# Shaping a minibinder against a LuxR-type helix-turn-helix protein

The starting design is an 82-residue minibinder that lays two helices against its target, an HTH luxR-type domain-containing protein from Actinomycetes.

Target sequence: MGAMDDDQNGCEVSQSGGGWVLSSVQGRILEGVAAGFSSGRLSRELYLSSKTIDYHVRVMSDKLQAPNRVSLVSRAFVLQILRTDSWPPRIARETVD

Starting design: SLSRKEKLAIAEKLVEQIVEPVEPIANPLENIIEQEYEEEEYGLLEEEEYGDDPNSAAAILARITKLVSRKIFAIFRAVLNA

Predicted structure:
């Protein structure tokens, strides 16, 4: 009845059995954060409120146990959620199992 | 592979050394960022976000945020390509 869960089938990280799934929205936000965009800039780019962007950043930070923006981006690269082959960084879509 | 995983761990540690141990000096971020950004990537950050007043606090913060983000990316790319 309350099926407003936005845990849609987002892009999955290559990790097997990971406890979290990156949604499409979270992936785009993470790309923007890694590119150095502010919440205001992301708000315009993604057509989301700054509050929504801040919420998703906090969710991802909690999931990756990243206490700040630098750690969030670093851990996204460490976990290979983000690619390093081009600028700006993009989510790794080739998570084939 | 294990070597890629080890490279990623090294890159993470390098990023932490650059950001975390920054001492509060008159221009702490400028000095650290400047040391690593003398390459060609340095020039791409100045064209956006600075429309009206490039010296406003918001414009300066946006510029620093982009420089740090470029530096994180460059460290990971350099270590992985090494």
């Amino acid at each position: 009845m309350g099926a407003m869960d936005d845990d849609q089938n987002g892009c999955e990280v290559s990790q097997s059995g990971g406890g979290w799934v990156l949604s499409s929205v979270q992936g785009r936000i993470l790309e923007g954060v890694a590119a150095g965009f502010s919440s205001g800039r992301l708000s315009r780019e993604l057509y989301l409120s700054s509050k929504t962007i801040d919420y998703h950043v906090r969710v991802m930070s909690d999931k990756l146990q990243a206490p700040n923006r630098v750690s969030l981006v670093s851990r996204a690269f460490v976990l290979q959620i983000l690619r390093t082959d081009s600028w700006p960084p993009r989510i790794a879509r080739e998570t084939v199992d | 592979s294990l070597s890629r995983k080890e490279k990623l761990a090294i890159a993470e540690k390098l990023v932490e050394q650059i950001v975390e141990p920054v001492e509060p000096i008159a221009n702490p971020l400028e000095n650290i960022i400047e040391q690593e950004y003398e390459e060609e990537e340095y020039g791409l950050l100045e064209e956006e976000e600075y429309g009206d007043d490039p010296n406003s606090a918001a414009a300066i913060l946006a510029r620093i945020t982009k420089l740090v983000s470029r530096k994180i990316f460059a460290i990971f790319r350099a270590v992985l390509n090494a």

On the binder's second helix, I72, F73 and F76 gather around target F77, while T65, K66 and S69 meet the target loop at G36. On the first helix, L8 and V19 rest on target V78 and V70, respectively.

Every structure and every change in binding here is computed from predicted interfaces, and none is measured. Each design is made from the best one so far, called the reference, and compared with it.

## F73N

Is F73N positive, negative or neutral for affinity? Strongly negative, by prediction. Binder F73 lies against target F77, T84, S86, W87 and P89, and with asparagine the binder finds no reliable placement. A small polar amide probably cannot cover this largely hydrophobic patch.

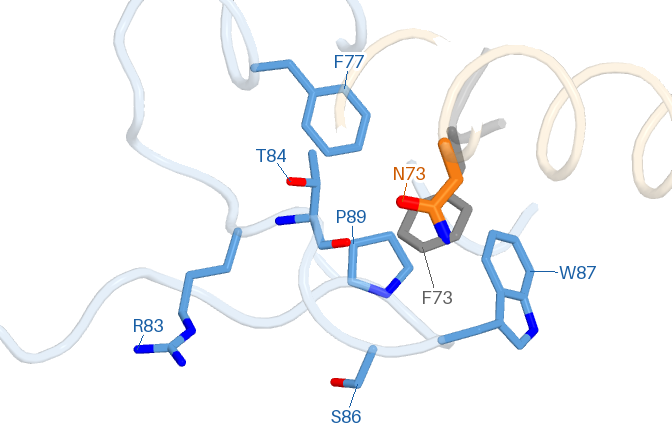
F73N overlaid on the reference pose, with the old side chain gray, the new one orange, and target residues including F77, T84 and W87 blue. Here and below, any dashes link polar atoms that lie close in one sampled model; the text goes by what most predictions agree on, which may be fewer bonds.

## S69H

After S69H, how does the binder compare with the reference? It is predicted to bind worse. The serine hydrogen-bonds to the backbone of target G36. Histidine bonds to the backbone of target V33 instead and touches A34, G36 and V73. Despite those contacts, the ring may be too bulky this close to the target's main chain.

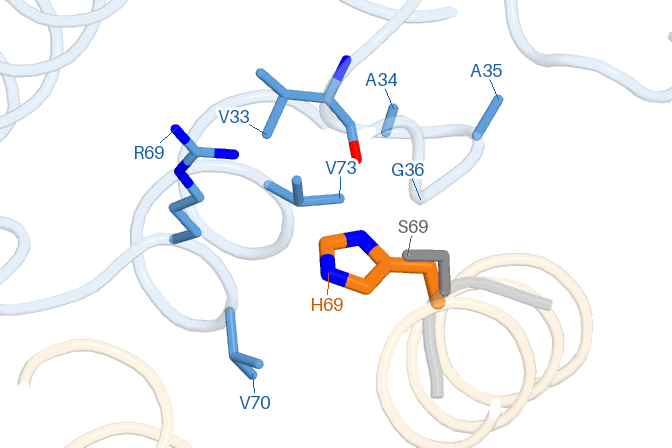
S69H beside target V33, A34, G36 and V73.

## T65E

Gain, loss or no change from T65E? A large predicted loss. Binder T65 rests on target G36, whereas the glutamate design has no dependable pose. A longer, charged side chain is probably hard to accommodate where the helix approaches this loop.

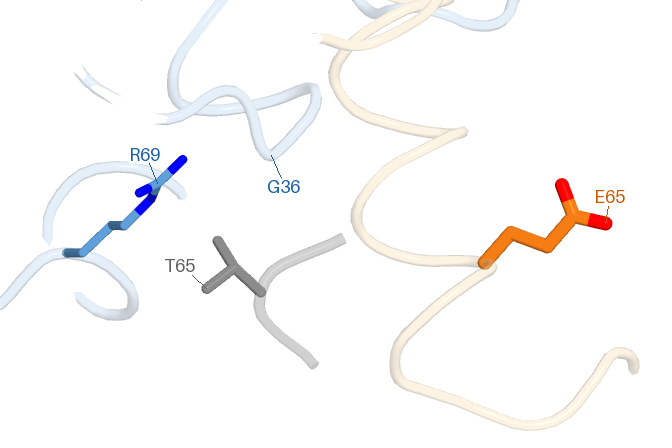
T65E overlaid on the reference pose, near target G36 and R69.

## F73L

Does F73L make the binder stickier? Yes, much stickier in the model, and this design becomes the reference. Leucine keeps the contacts with target F77, T84 and W87 but gives up S86 and P89.

The binder also shifts. Its V15 and V22 settle on target V78 and V70, and its E23 hydrogen-bonds to target S71, while L8 leaves target V78 and Q80, and T65 leaves target G36. A smaller hydrophobic side chain seems to let both helices seat better.

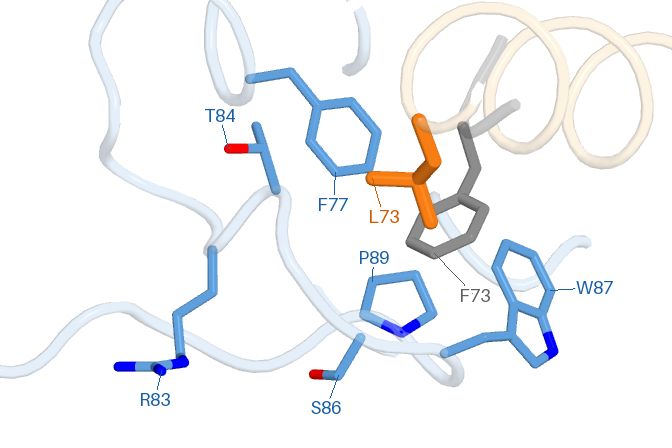
F73L among target F77, T84, S86, W87 and P89.

## D52K

How should we rate D52K for affinity? Neutral, the prediction says, so it is not kept. Binder D52, in a loop, forms a salt bridge with target R44, and lysine finds no lasting partner. That bridge apparently contributes little.

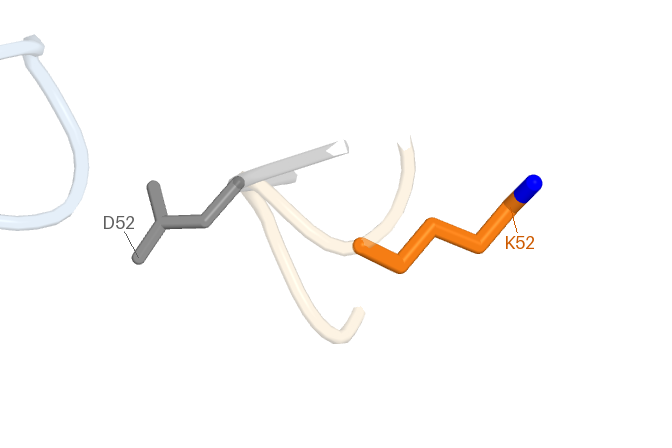
D52K, with the reference overlaid on the new pose and no target residue near enough to draw.

## E30D

Following E30D, how does binding compare with the reference? It is expected to be far worse. On the first helix, E30 lies against target N68 and R69 and forms a salt bridge with the arginine. Aspartate holds neither, and binder N27 loses its hydrogen bond to target N68. The charge is the same but the side chain is one carbon shorter, which suggests that reach matters.

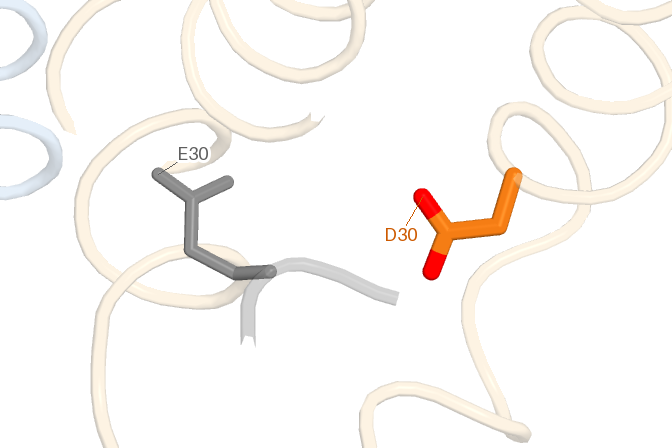
E30D, with the reference overlaid on the new pose and no target residue within drawing range.

## V19S

Does V19S bring a gain, a loss or no change? A large computed loss. Binder V19 only grazes target V70, S71 and S74, yet serine leaves the docking uncertain. Such light contacts do not explain the size of the effect, though valine may help support the first helix.

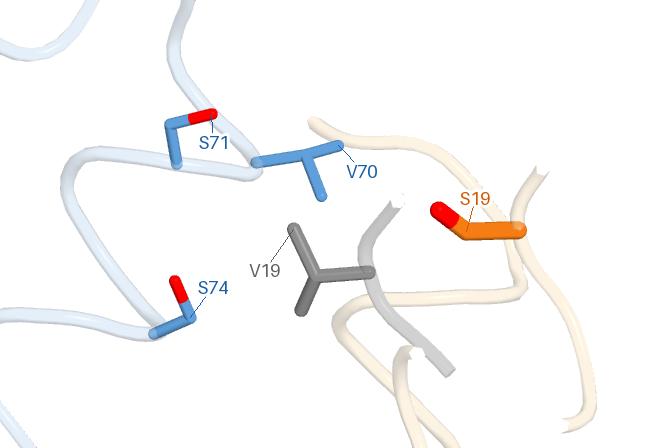
V19S overlaid on the reference pose, facing target V70, S71 and S74.

## I72N

Is the binder stickier with I72N? No, it is predicted to be far less sticky. I72 on the second helix presses against target S74 and F77, and no convincing complex emerges with asparagine. The likely cost is placing a polar amide where a hydrocarbon covers an aromatic ring.

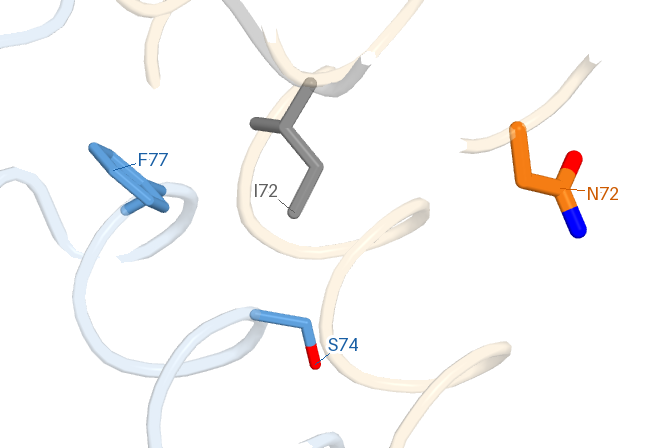
I72N overlaid on the reference pose, against target S74 and F77.

## L73Y

Would you call L73Y positive, negative or neutral? Strongly negative for predicted affinity. Tyrosine retains leucine's contacts with target F77, T84 and W87, adds S86, and hydrogen-bonds to the backbone of T84 and S86.

However, the pose shifts, and some starting contacts return: binder L8 with target V78, E12 with target R75, and T65 with target G36. Binder V15, V22 and E23 lose the contacts gained with leucine. The large ring appears to impose a poorer seating that its hydrogen bonds cannot repay.

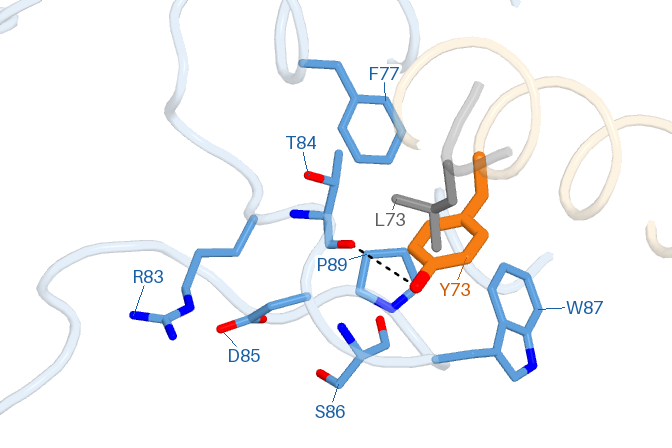
L73Y among target F77, T84, S86 and W87.

## S69L

Where does S69L leave the binder relative to the reference? Far behind in modelled binding. In the reference, S69 hydrogen-bonds to the backbone of target A34 and nestles against F77 and W87. Leucine yields no trustworthy pose, plausibly because it removes the hydroxyl and crowds a tight space.

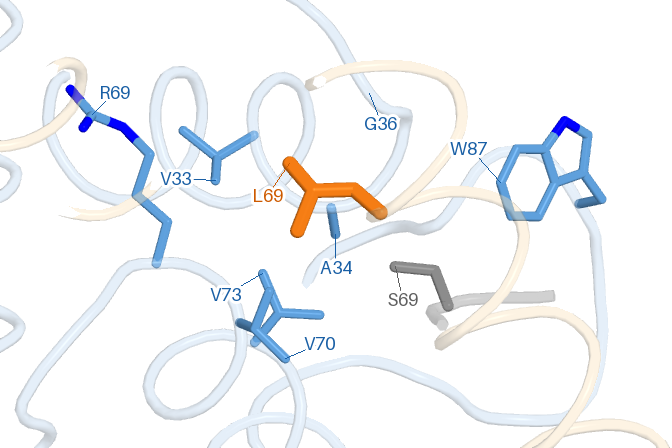
S69L overlaid on the reference pose, near target A34, V73 and W87.

## K66P

A gain, a loss or neither from K66P? A large loss is predicted. Binder K66 touches target A35 and W87, and with proline the binder cannot be placed with confidence. Proline lacks a backbone amide hydrogen and probably distorts the second helix where it meets the target.

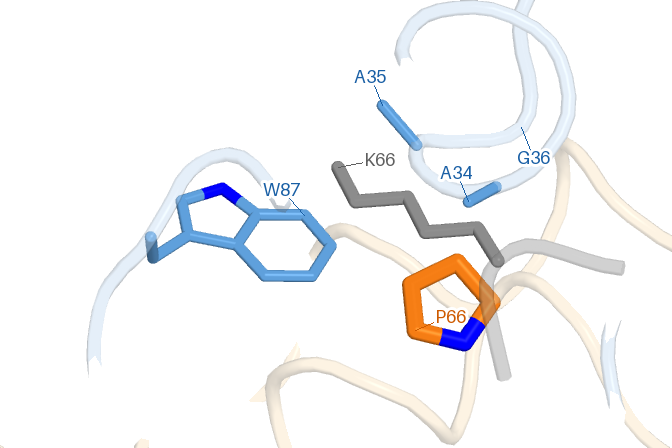
K66P beside target A34, A35, G36 and W87.

## L73R

Does L73R help the binder stick? No, its expected grip is much weaker. Leucine sits among target F77, T84 and W87, while arginine gives no settled arrangement. As with asparagine, a strongly polar group seems ill suited to this patch.

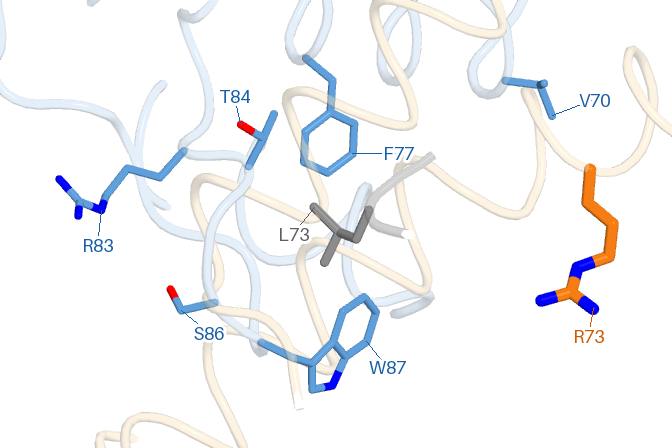
L73R overlaid on the reference pose, among target F77, T84 and W87.

## K66G

Is K66G positive, negative or neutral for affinity? Positive, by prediction, and it joins F73L in the reference. Where lysine leans on target A35 and W87, glycine only brushes A34, A35, G36 and W87. Elsewhere, binder E23 gains a hydrogen bond to target N68, Y37 reaches target R58, and T65 meets target V70.

Glycine usually costs a helix some stability, but removing the side chain may allow a closer fit here without the distortion expected from proline.

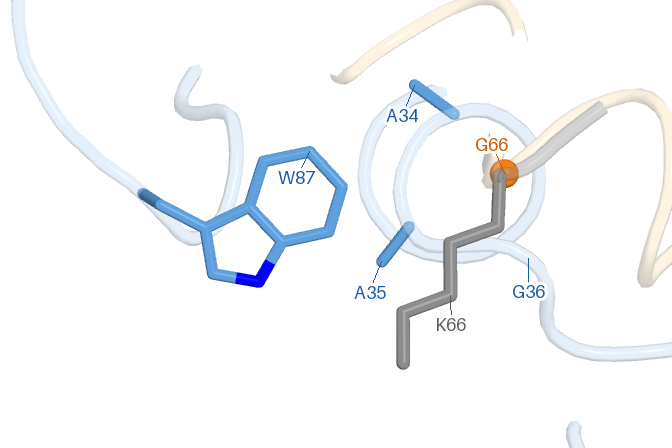
K66G next to target A34, A35, G36 and W87.

## Y37R

Following Y37R, how does the binder compare with the reference? It is predicted to bind comparably, so tyrosine stays. On the first helix, Y37 lies against target K51 and R58, while arginine forms a salt bridge with target D54. One interaction appears to substitute for the other.

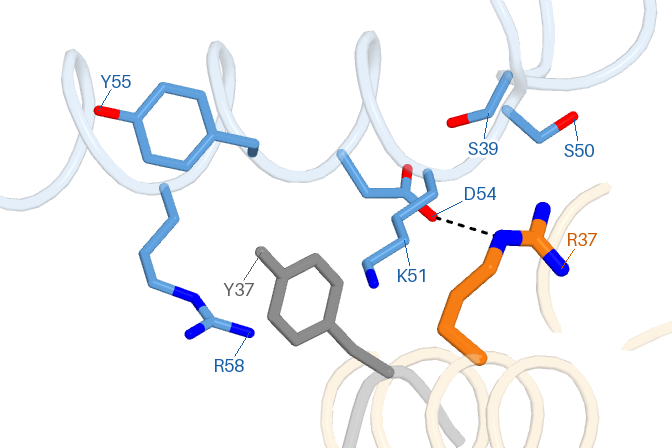
Y37R near target K51, D54 and R58.

## D53E

Gain, loss or no change from D53E? Essentially no computed change, and the reference stands. Neither acid makes a persistent target contact from this binder loop, so the extra length presumably has nothing to reach.

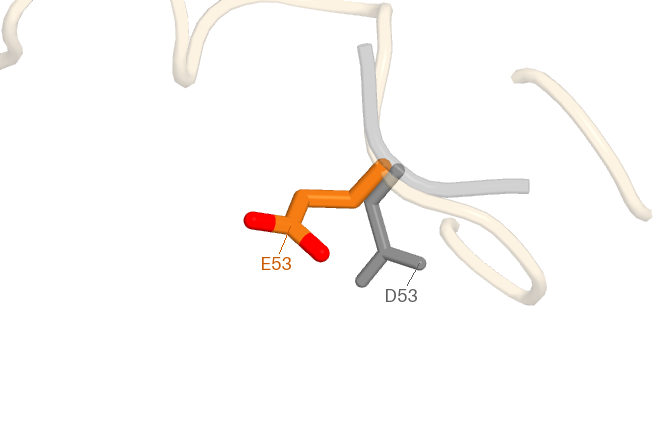
D53E, with no target residue close enough to show.

## E23D

Does E23D make the binder stickier? No, about equally sticky in the model, and glutamate is retained. Both acids hydrogen-bond to target N68 and S71. Binder V19 gains contact with target S74, while Y37 loses target R58. Unlike at binder position 30, the shorter acid still reaches its partners, which probably explains the tolerance.

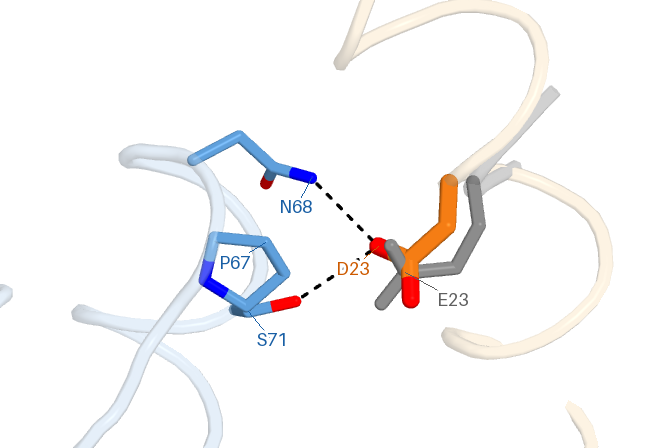
E23D beside target P67, N68 and S71.

## E40W

How does E40W rate for affinity? Neutral, according to the prediction, and it is not carried forward. E40 on the first helix just skims target K51, and tryptophan lies more fully against it. Covering a flexible lysine, probably at the rim of the interface, seems to add little.

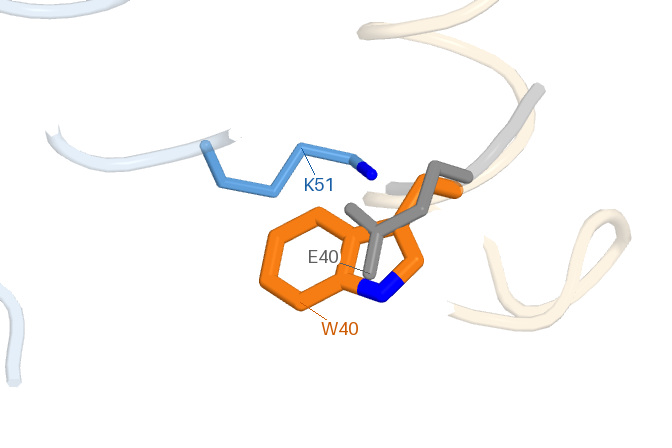
E40W next to target K51.

## S69M

With S69M, how does binding compare with the reference? It is predicted to be far worse. Methionine touches target A34, R69, V73 and W87 but lacks serine's hydrogen bond to the A34 backbone.

The pose shifts. Binder L8, E12 and E20 pick up target Q80, R75 and S71, respectively, while binder V15, V22 and E23 lose target V78, V70 and S71. Together with histidine and leucine, this suggests that the site has little room beyond a serine.

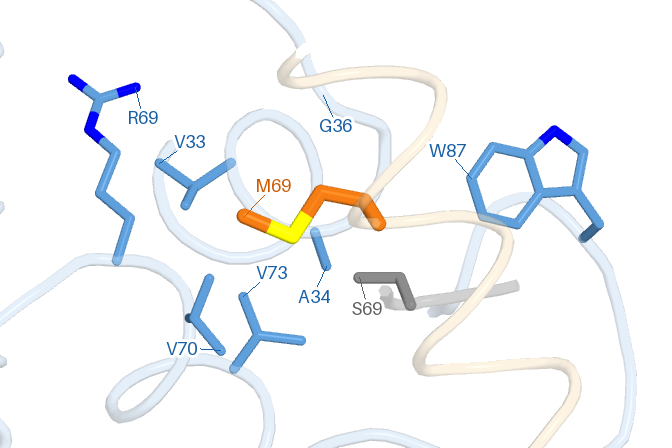
S69M among target A34, R69, V73 and W87.

## F73L+K66G

The best design overall carries F73L+K66G. It is predicted to bind far better than the start, and its interface is modelled with confidence.

Final design: SLSRKEKLAIAEKLVEQIVEPVEPIANPLENIIEQEYEEEEYGLLEEEEYGDDPNSAAAILARITGLVSRKILAIFRAVLNA

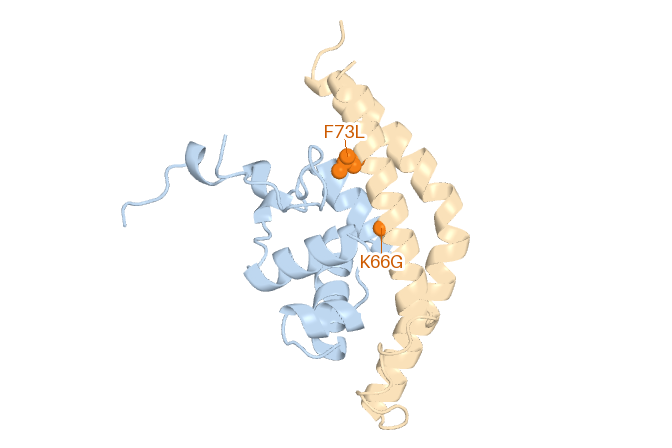
The whole complex, with the target pale blue, the binder pale orange and the F73L+K66G positions as orange spheres.

So what does this target want from a binder? The predictions favor a hydrophobic face on the second helix, with I72, L73 and F76 covering the target surface around F77, T84 and W87. At binder position 73, leucine does better than either aromatic residue tried. Asparagine at 72 or 73 and arginine at 73 are strongly disfavored.

Where that helix passes target A34 to G36, the predictions favor small residues: glycine at binder position 66, and serine at 69 with its hydrogen bond to the target backbone. Threonine at 65 is preferred to glutamate. Proline at 66 and bulky side chains at 69 are best avoided.

On the first helix, the predictions favor valine over serine at 19, an acid of either length at 23 for target N68 and S71, and the full reach of glutamate at 30 for target R69. Binder positions 37, 40, 52 and 53 tolerate the mutations tried without benefiting. Above all, predicted binding is best when both helices seat together, with binder V15 and V22 on target V78 and V70, so avoid larger side chains that add local contacts at the expense of that fit.